Interviewer: The target is a dehydrogenase from Desulfurella, possibly just one domain of it: MQTFDITKIINQNAQELENTMKTVFEALLSMTDEEKFNNLKNLIMEVAKNATDDQYVKLCKVNLKLASNLDKETLKAFLKLRMSVSSALPQELAQKDSMLLKQALDESDKSIKQKIEAAM

The starting minibinder is: ELESIIRALESAAERVKNPKTYRSLKRIIRLAKRLLRRLNGDDYDDEDDEDDVGFSSLSSSTKRNAILALVYLAARILAQANQ

Modelled complex:
Amino acid sequence: MQTFDITKIINQNAQELENTMKTVFEALLSMTDEEKFNNLKNLIMEVAKNATDDQYVKLCKVNLKLASNLDKETLKAFLKLRMSVSSALPQELAQKDSMLLKQALDESDKSIKQKIEAAM
Amino acid sequence: ELESIIRALESAAERVKNPKTYRSLKRIIRLAKRLLRRLNGDDYDDEDDEDDVGFSSLSSSTKRNAILALVYLAARILAQANQ
């Protein structure tokens, strides 16, 4: 039986990765706040453990693109959640997360970056 | 294999007492079942579901990866509910 492997998901082509993560977003948004936090934290720790920095940035860029398609209120709530999870990571991982998220945002399309920054 | 895992998750979800957690699990399981039907080549007879274009056009590998991700999320919710 094939088990969950975040690097296999990340290594899909851009459209496949976007579609996979769209499904993940839909599931995540249907969760309670506690479930969202715990699952998002677990996912981020799996990525930090198993992915290269380039893979980390690639996944973050896809997730920022998907988040930019949310309505304004949902986007604000998601960003607040995402930052609270980052703050709860072990210090070394929180520093890595902050640096690579900034890189992903800077590498995103201007319209995506503007929308994310306006909702922060 | 995926079908049996999804059935096990569904059975475990029925034992969850918290109604919000139960709803979260059922939504995730419903998504996984939909993807599994598409993966197995099952006919989607309801063509008024044009919003499902993204699911039906996904490669088998992508569908499988999405199902595995959903299974992972549901399992984590169940683990937390049992603590």
């Amino acid at each position: 039986m094939q088990t969950f492997d975040i690097t296999k998901i990340i290594n899909q082509n851009a459209q496949e990765l976007e579609n996979t993560m769209k499904t993940v977003f839909e599931a995540l948004l249907s969760m309670t706040d506690e479930e969202k936090f715990n699952n998002l934290k677990n996912l981020i720790m799996e990525v930090a453990k198993n992915a290269t920095d380039d893979q980390y940035v690639k996944l973050c860029k896809v997730n920022l693109k998907l988040a930019s398609n949310l309505d304004k209120e949902t986007l604000k709530a998601f960003l607040k959640l995402r930052m609270s999870v980052s703050s709860a990571l072990p210090q070394e991982l929180a520093q890595k997360d902050s640096m690579l998220l900034k890189q992903a945002l800077d590498e995103s399309d201007k319209s995506i970056k503007q929308k994310i920054e306006a909702a922060m | 294999e995926l079908e049996s895992i999804i059935r096990a998750l569904e059975s475990a979800a029925e034992r969850v007492k918290n109604p919000k957690t139960y709803r979260s699990l059922k939504r995730i399981i419903r998504l996984a079942k939909r993807l599994l039907r598409r993966l197995n080549g099952d006919d989607y007879d309801d063509e008024d579901d044009e919003d499902d274009v993204g699911f039906s056009s996904l490669s088998s590998s992508t569908k499988r990866n999405a199902i595995l991700a959903l299974v992972y999320l549901a399992a984590r919710i169940l683990a937390q509910a049992n603590q």

Designer: All structures and binding changes here are computed predictions, not measurements.

Interviewer: The first mutant combines I28L, L35N, R64M and I77F. Does it raise, lower or preserve predicted binding?

Designer: It lowers it sharply, and no reliable complex emerges. In the starting design, binder I28 rests against target A27 and M31, and binder I77 against target M31 and E35. Binder L35 and R64 only graze the target. Reshaping both isoleucines may spoil the fit around that methionine, but no single mutation can be blamed.

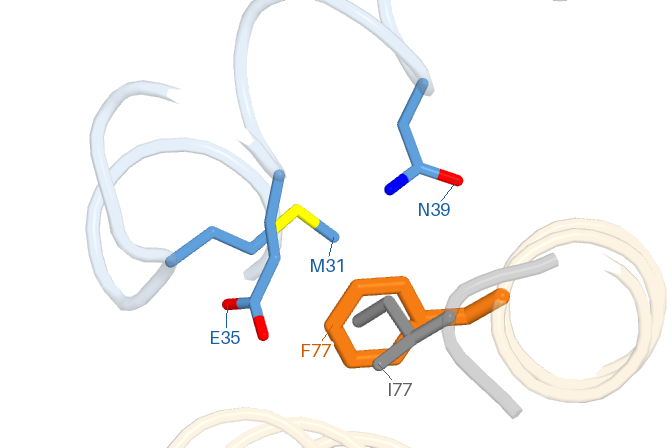
I77F beside target M31, E35 and N39, with the old side chain gray, the new one orange and target residues blue. In every panel, a dashed line is a polar contact in that particular model; the text goes by what most predictions agree on, which may be fewer bonds.

Interviewer: With E1M, I5A, K20N and Y72W, would the modelled binder hold on more firmly?

Designer: No, far less firmly, with no dependable placement. Binder E1 and I5 have no lasting contacts to lose, and K20 only brushes target T32. Binder Y72, though, lies against target F4 and L43. Tryptophan could be too large there, although it isn't tested alone.

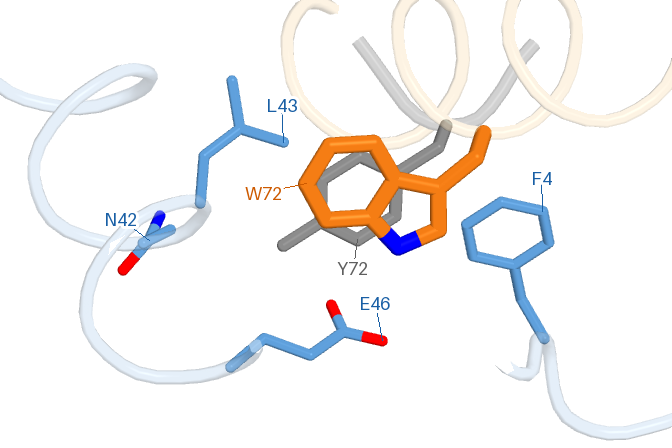
Y72W with target F4, N42, L43 and E46.

Interviewer: Is R76Y expected to increase affinity?

Designer: No, a large decrease is expected. Binder R76, in the fourth helix, only skims target N39 and N42, yet this one mutation leaves the binding arrangement uncertain. I infer that a rigid ring can't fit where a flexible arginine can bend away.

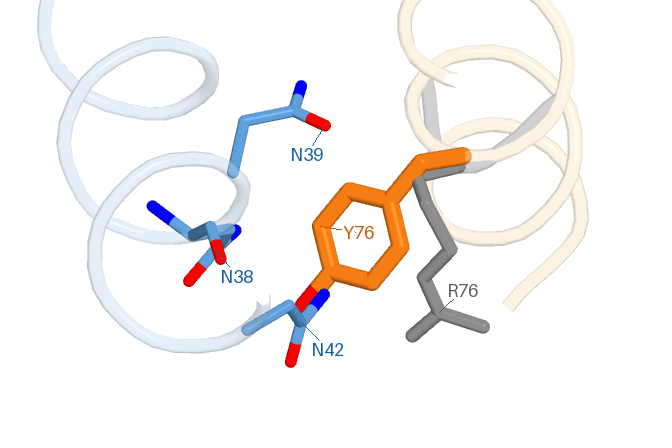
R76Y, laid onto the earlier design's pose, with target N38, N39 and N42.

Interviewer: Does the mutant with E1V, S59F, L73R and R76E bind more tightly in the model?

Designer: No, much less tightly, again without a credible complex. The mutations remove binder S59's hydrogen bond to target E16 and reverse the charge at 76. They also put a charge where binder L73 nestles against target M31, N39 and L43. Burying arginine among greasy side chains is usually costly, so it is a suspect, but an unproven one.

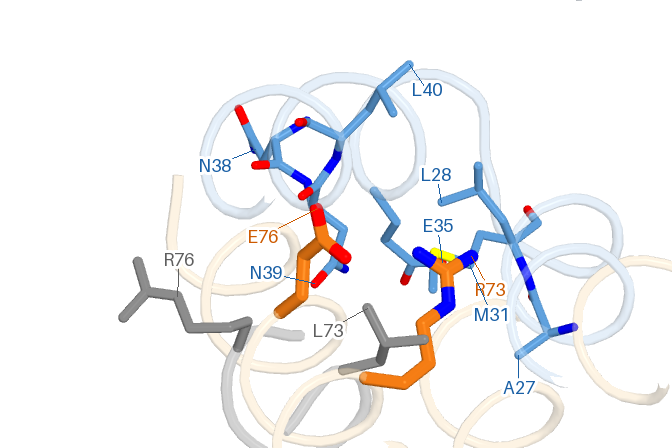
R76E and L73R, laid onto the earlier design's pose, with target A27, L28, M31, E35, N38, N39 and L40.

Interviewer: What does S24N do to predicted binding?

Designer: It lowers it greatly, and the binder has no convincing position. Binder S24, in the second helix, hydrogen-bonds to target E35 and the backbone of target S30. Asparagine is also polar, but longer, which suggests that this spot needs serine's short reach.

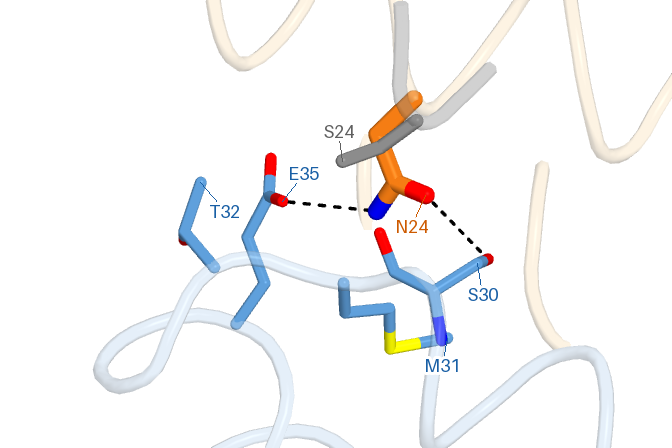
S24N with target S30, M31, T32 and E35.

Interviewer: Would G54S give a firmer predicted hold?

Designer: No, about as firm as before. Neither glycine nor serine at this third-helix position keeps in touch with the target. Binder T62 loses its hydrogen bond to target Q12, at no evident cost. The starting design remains the incumbent, the best so far.

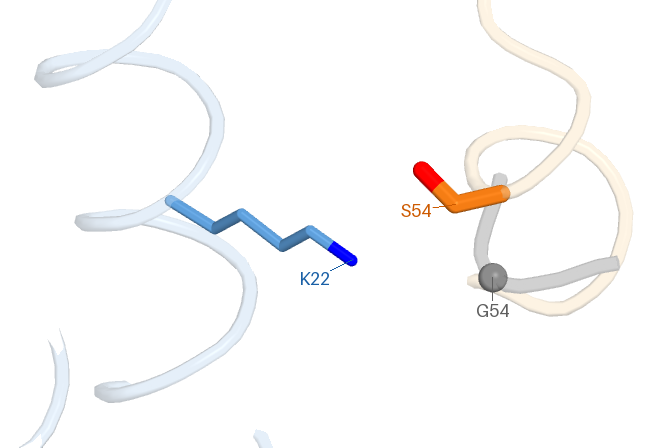
G54S with target K22.

Interviewer: Should we expect higher affinity from S57E, S61D, L68A and Q80L together?

Designer: Yes, an increase is expected. Binder Q80 contacts target N38, whereas L80 also lies along target E34 and E35, probably using the hydrocarbon stems of those glutamates. Binder positions 57 and 61 make no persistent contact before or after, and A68 gives up leucine's contact with target Q2 and just grazes target F4. Elsewhere, binder L73 gains a backbone hydrogen bond to target N39, while binder T21 loses its bond to target E35. L80 is a plausible contributor, but the credit is shared, and all four mutations enter the new incumbent.

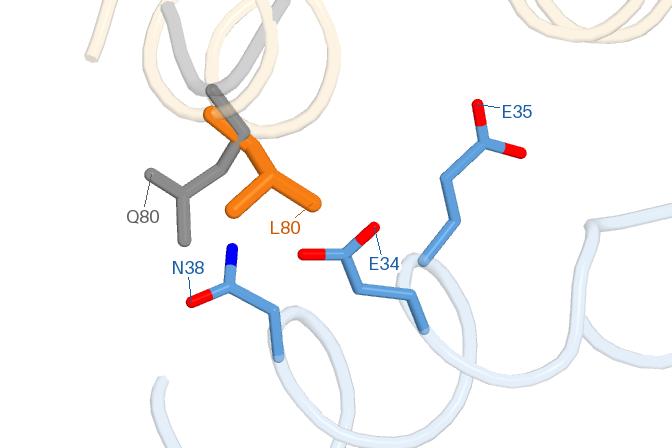
Q80L with target E34, E35 and N38.

Interviewer: Is the D51V mutant predicted to bind more tightly than that incumbent?

Designer: No, about as tightly. Neither aspartate nor valine at this position in the binder's third helix settles against the target, so removing the charge seems to matter little here. The mutation isn't kept.

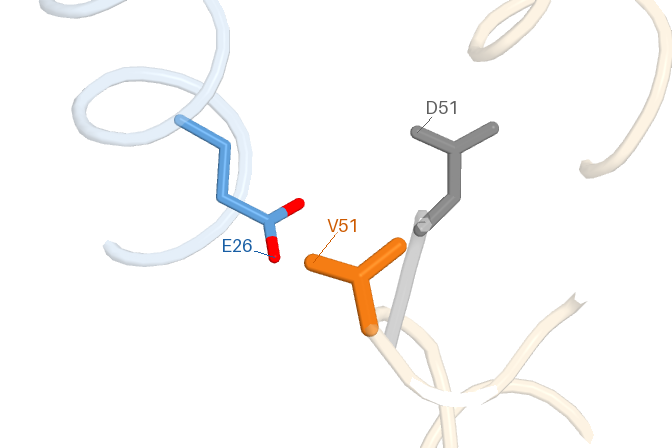
D51V with target E26.

Interviewer: Does R76N raise, lower or preserve modelled binding?

Designer: It raises it. In the incumbent, binder R76 simply leans on target N39. Asparagine hydrogen-bonds to that residue and also contacts target N42, although binder L73 loses touch with target L43. A compact amide can both donate and accept hydrogen bonds, so it probably suits this asparagine-rich patch better than long arginine or bulky tyrosine. This mutant becomes the incumbent.

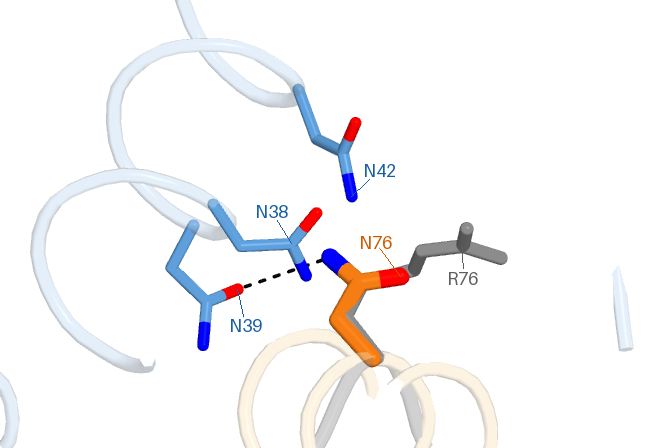
R76N with target N38, N39 and N42.

Interviewer: With T62Y, N65H, Y72M and N76Y, would the computed grip be firmer?

Designer: No, far weaker, with no trustworthy complex. Every replaced residue makes a hydrogen bond in the incumbent: binder T62 and N65 to target Q12, Y72 to the backbone of target N42, and N76 to target N39. Tyrosine at 76 has already fared badly alone, so it may explain the drop, but the others could contribute.

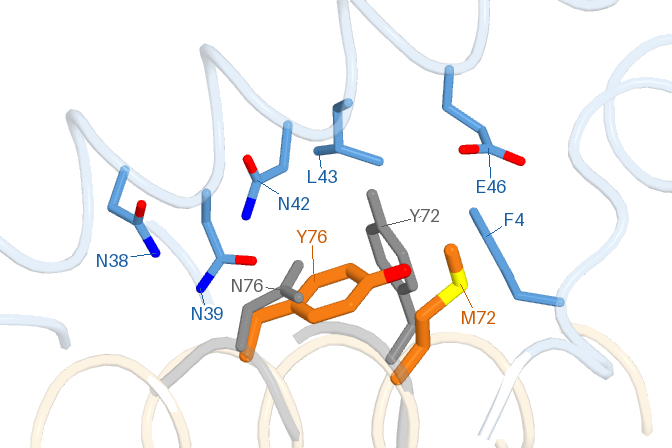
Y72M and N76Y, laid onto the earlier design's pose, with target F4, N38, N39, N42, L43 and E46.

Interviewer: Is an affinity gain expected from L73M?

Designer: No, little change is expected. Binder L73 sits against target V24, M31 and N39. Methionine keeps those contacts and the backbone hydrogen bond to N39, and extends to target A27 and L28. Binder N76 also gains a bond to target N42. The pocket appears to accept either hydrophobic side chain, but the extra contacts bring no clear benefit, so leucine stays.

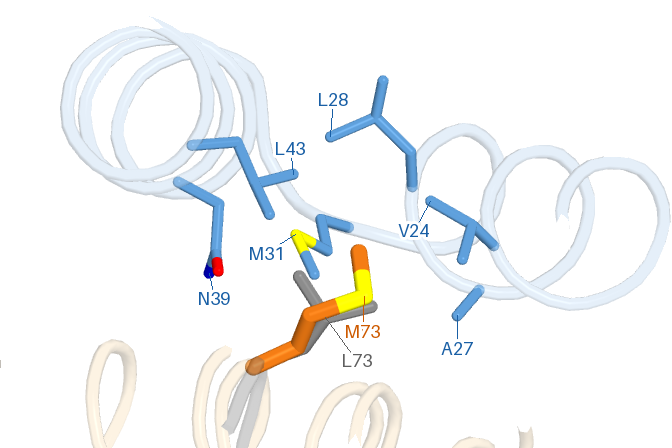
L73M with target V24, A27, L28, M31, N39 and L43.

Interviewer: Does A68F make the modelled binding tighter?

Designer: No, it is about as tight. Binder A68 only brushes target F4, while phenylalanine reaches target Q2, as the original leucine does. Binder R27 gains contact with target S30, and binder T62 a hydrogen bond to target E16. Position 68 seems to tolerate very different sizes, and alanine stays.

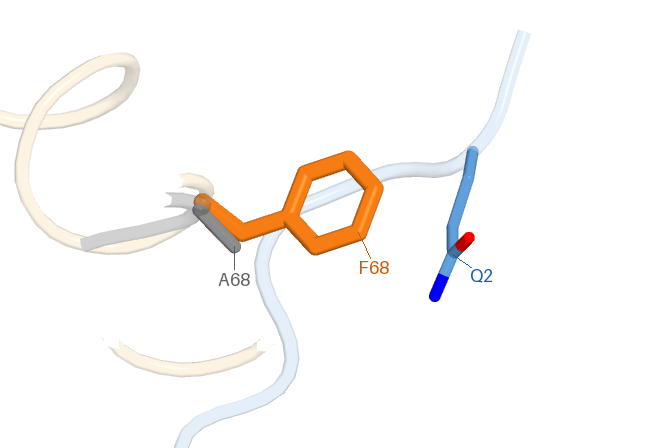
A68F with target Q2.

Interviewer: How do I5V, L31V, F55M and L80I affect predicted binding?

Designer: They roughly preserve it. Binder position 5 loses contact with target M1, position 31 leaves target E26 and only grazes target T23, and position 55 loses its faint contacts. I80 keeps target N38 but not E34 or E35. Meanwhile, binder T21 and N76 gain hydrogen bonds to target E35 and N42, respectively. These may offset the losses, or the lost contacts may be minor. The incumbent stands.

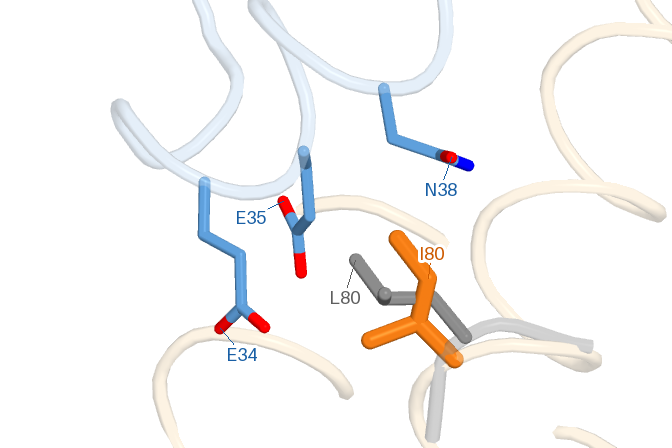
L80I with target E34, E35 and N38.

Interviewer: Would K20L, I28V, L58Q and N76Q be predicted to hold the target more firmly?

Designer: No, about as firmly. Binder L20 and V28 touch the target more lightly than their predecessors, which rest on target T32 and A27, respectively. Binder Q58 keeps leucine's contact with target N19, and binder S59 loses its bond to target E16. Binder Q76 still contacts target N39 but hydrogen-bonds to N42 instead, consistent with a neutral amide suiting that patch. None is carried forward.

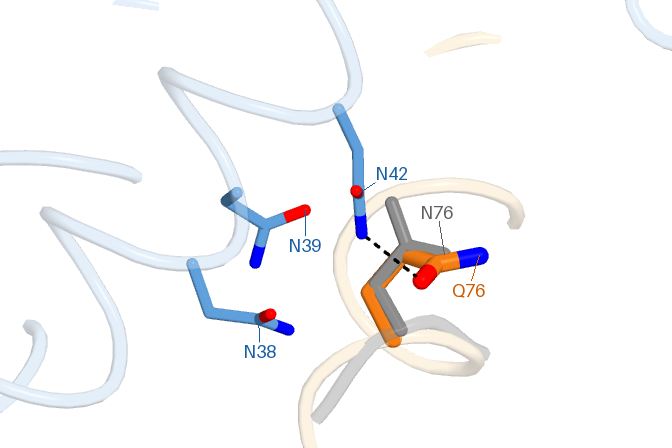
N76Q with target N38, N39 and N42.

Interviewer: Are I5E, D42E, D51V and N65Q expected to increase affinity?

Designer: Yes, the prediction improves. Binder E5 keeps isoleucine's contact with target M1 and adds a hydrogen bond to the backbone of target Q2. Binder V51 now lies against target K22, T23 and E26, and its neighbor E50 meets that same lysine. Binder Q65 retains contact with target K8 and the bond to target Q12 but leaves target I9, and binder position 42 stays out of contact. Binder S59 and T62 lose their hold around target Q12 and E16.

D51V alone makes no difference in an earlier incumbent, so its new contacts may depend on the surrounding mutations. No one change can take the credit, and all four enter the new incumbent.

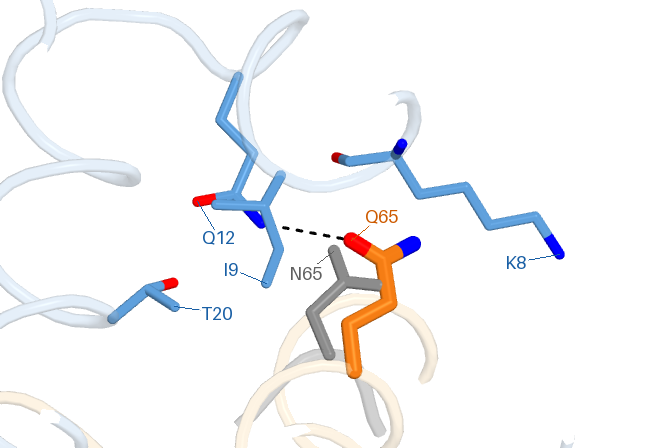
N65Q with target K8, I9, Q12 and T20.

Interviewer: Does the mutant with E50Q, E57M, S59L and L70F bind more tightly in the model?

Designer: No, far less tightly. Binder Q50 loses glutamate's salt bridge with target K22, and M57 loses the hydrogen bond to target N19. Binder L59 does settle against target E16, and F70 adds target A27 to leucine's contact with T23. Elsewhere, binder Y72 and N76 gain hydrogen bonds, but I28 slips off target A27, L31 off target E26, and Q65 loses its bond to target Q12. The lost polar pairings could be responsible, or the larger ring may push the helices out of place. The incumbent stays.

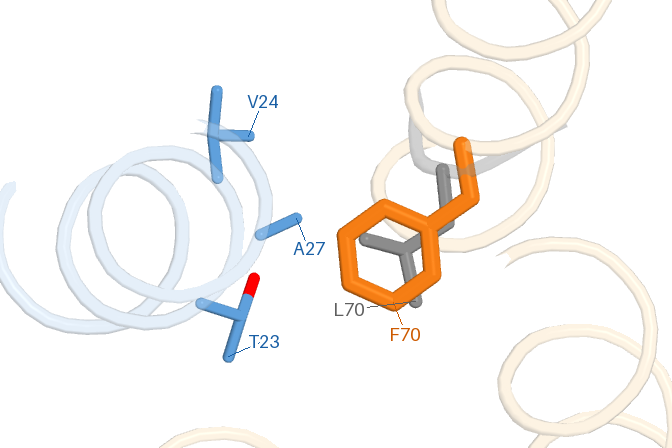
L70F with target T23, V24 and A27.

Interviewer: Which design is best overall?

Designer: The incumbent carrying I5E, D42E, D51V, S57E, S61D, N65Q, L68A, R76N and Q80L. It has a confidently modelled interface and far better predicted binding than the start: ELESEIRALESAAERVKNPKTYRSLKRIIRLAKRLLRRLNGEDYDDEDDEVDVGFSELSSDTKRQAIAALVYLAANILALANQ

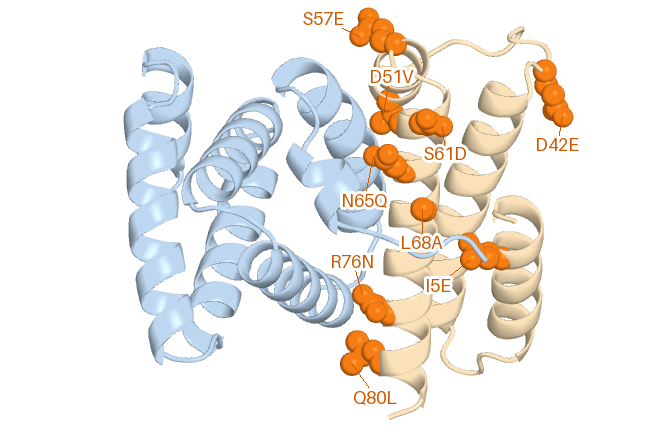
The whole final complex, with the target pale blue, the binder pale orange and side chains that differ from the start as orange spheres.

Interviewer: What does this target want from a binder?

Designer: The predictions favor a hydrophobic center: binder I28, L73 and I77 around target M31, L70 against target T23, and A69 and Y72 against target F4. Methionine also works at 73. Binder V51 and L80 extend the contact surface, though their benefit appears only in combined mutants.

Around that center, they favor polar side chains of the right reach. The clearest cases are binder S24, bonding to target E35, and a neutral amide at 76, preferably asparagine, facing target N39 and N42. With less direct evidence, they support binder E50 pairing with target K22, E57 with target N19, Q65 with target Q12, and E5 with the backbone of target Q2.

They argue against asparagine at binder position 24 and tyrosine at 76. More tentatively, avoid a charge at 73, larger rings at 70, 72 and 77, and stripping the glutamates from 50 and 57. Extra contacts alone don't guarantee better predicted binding.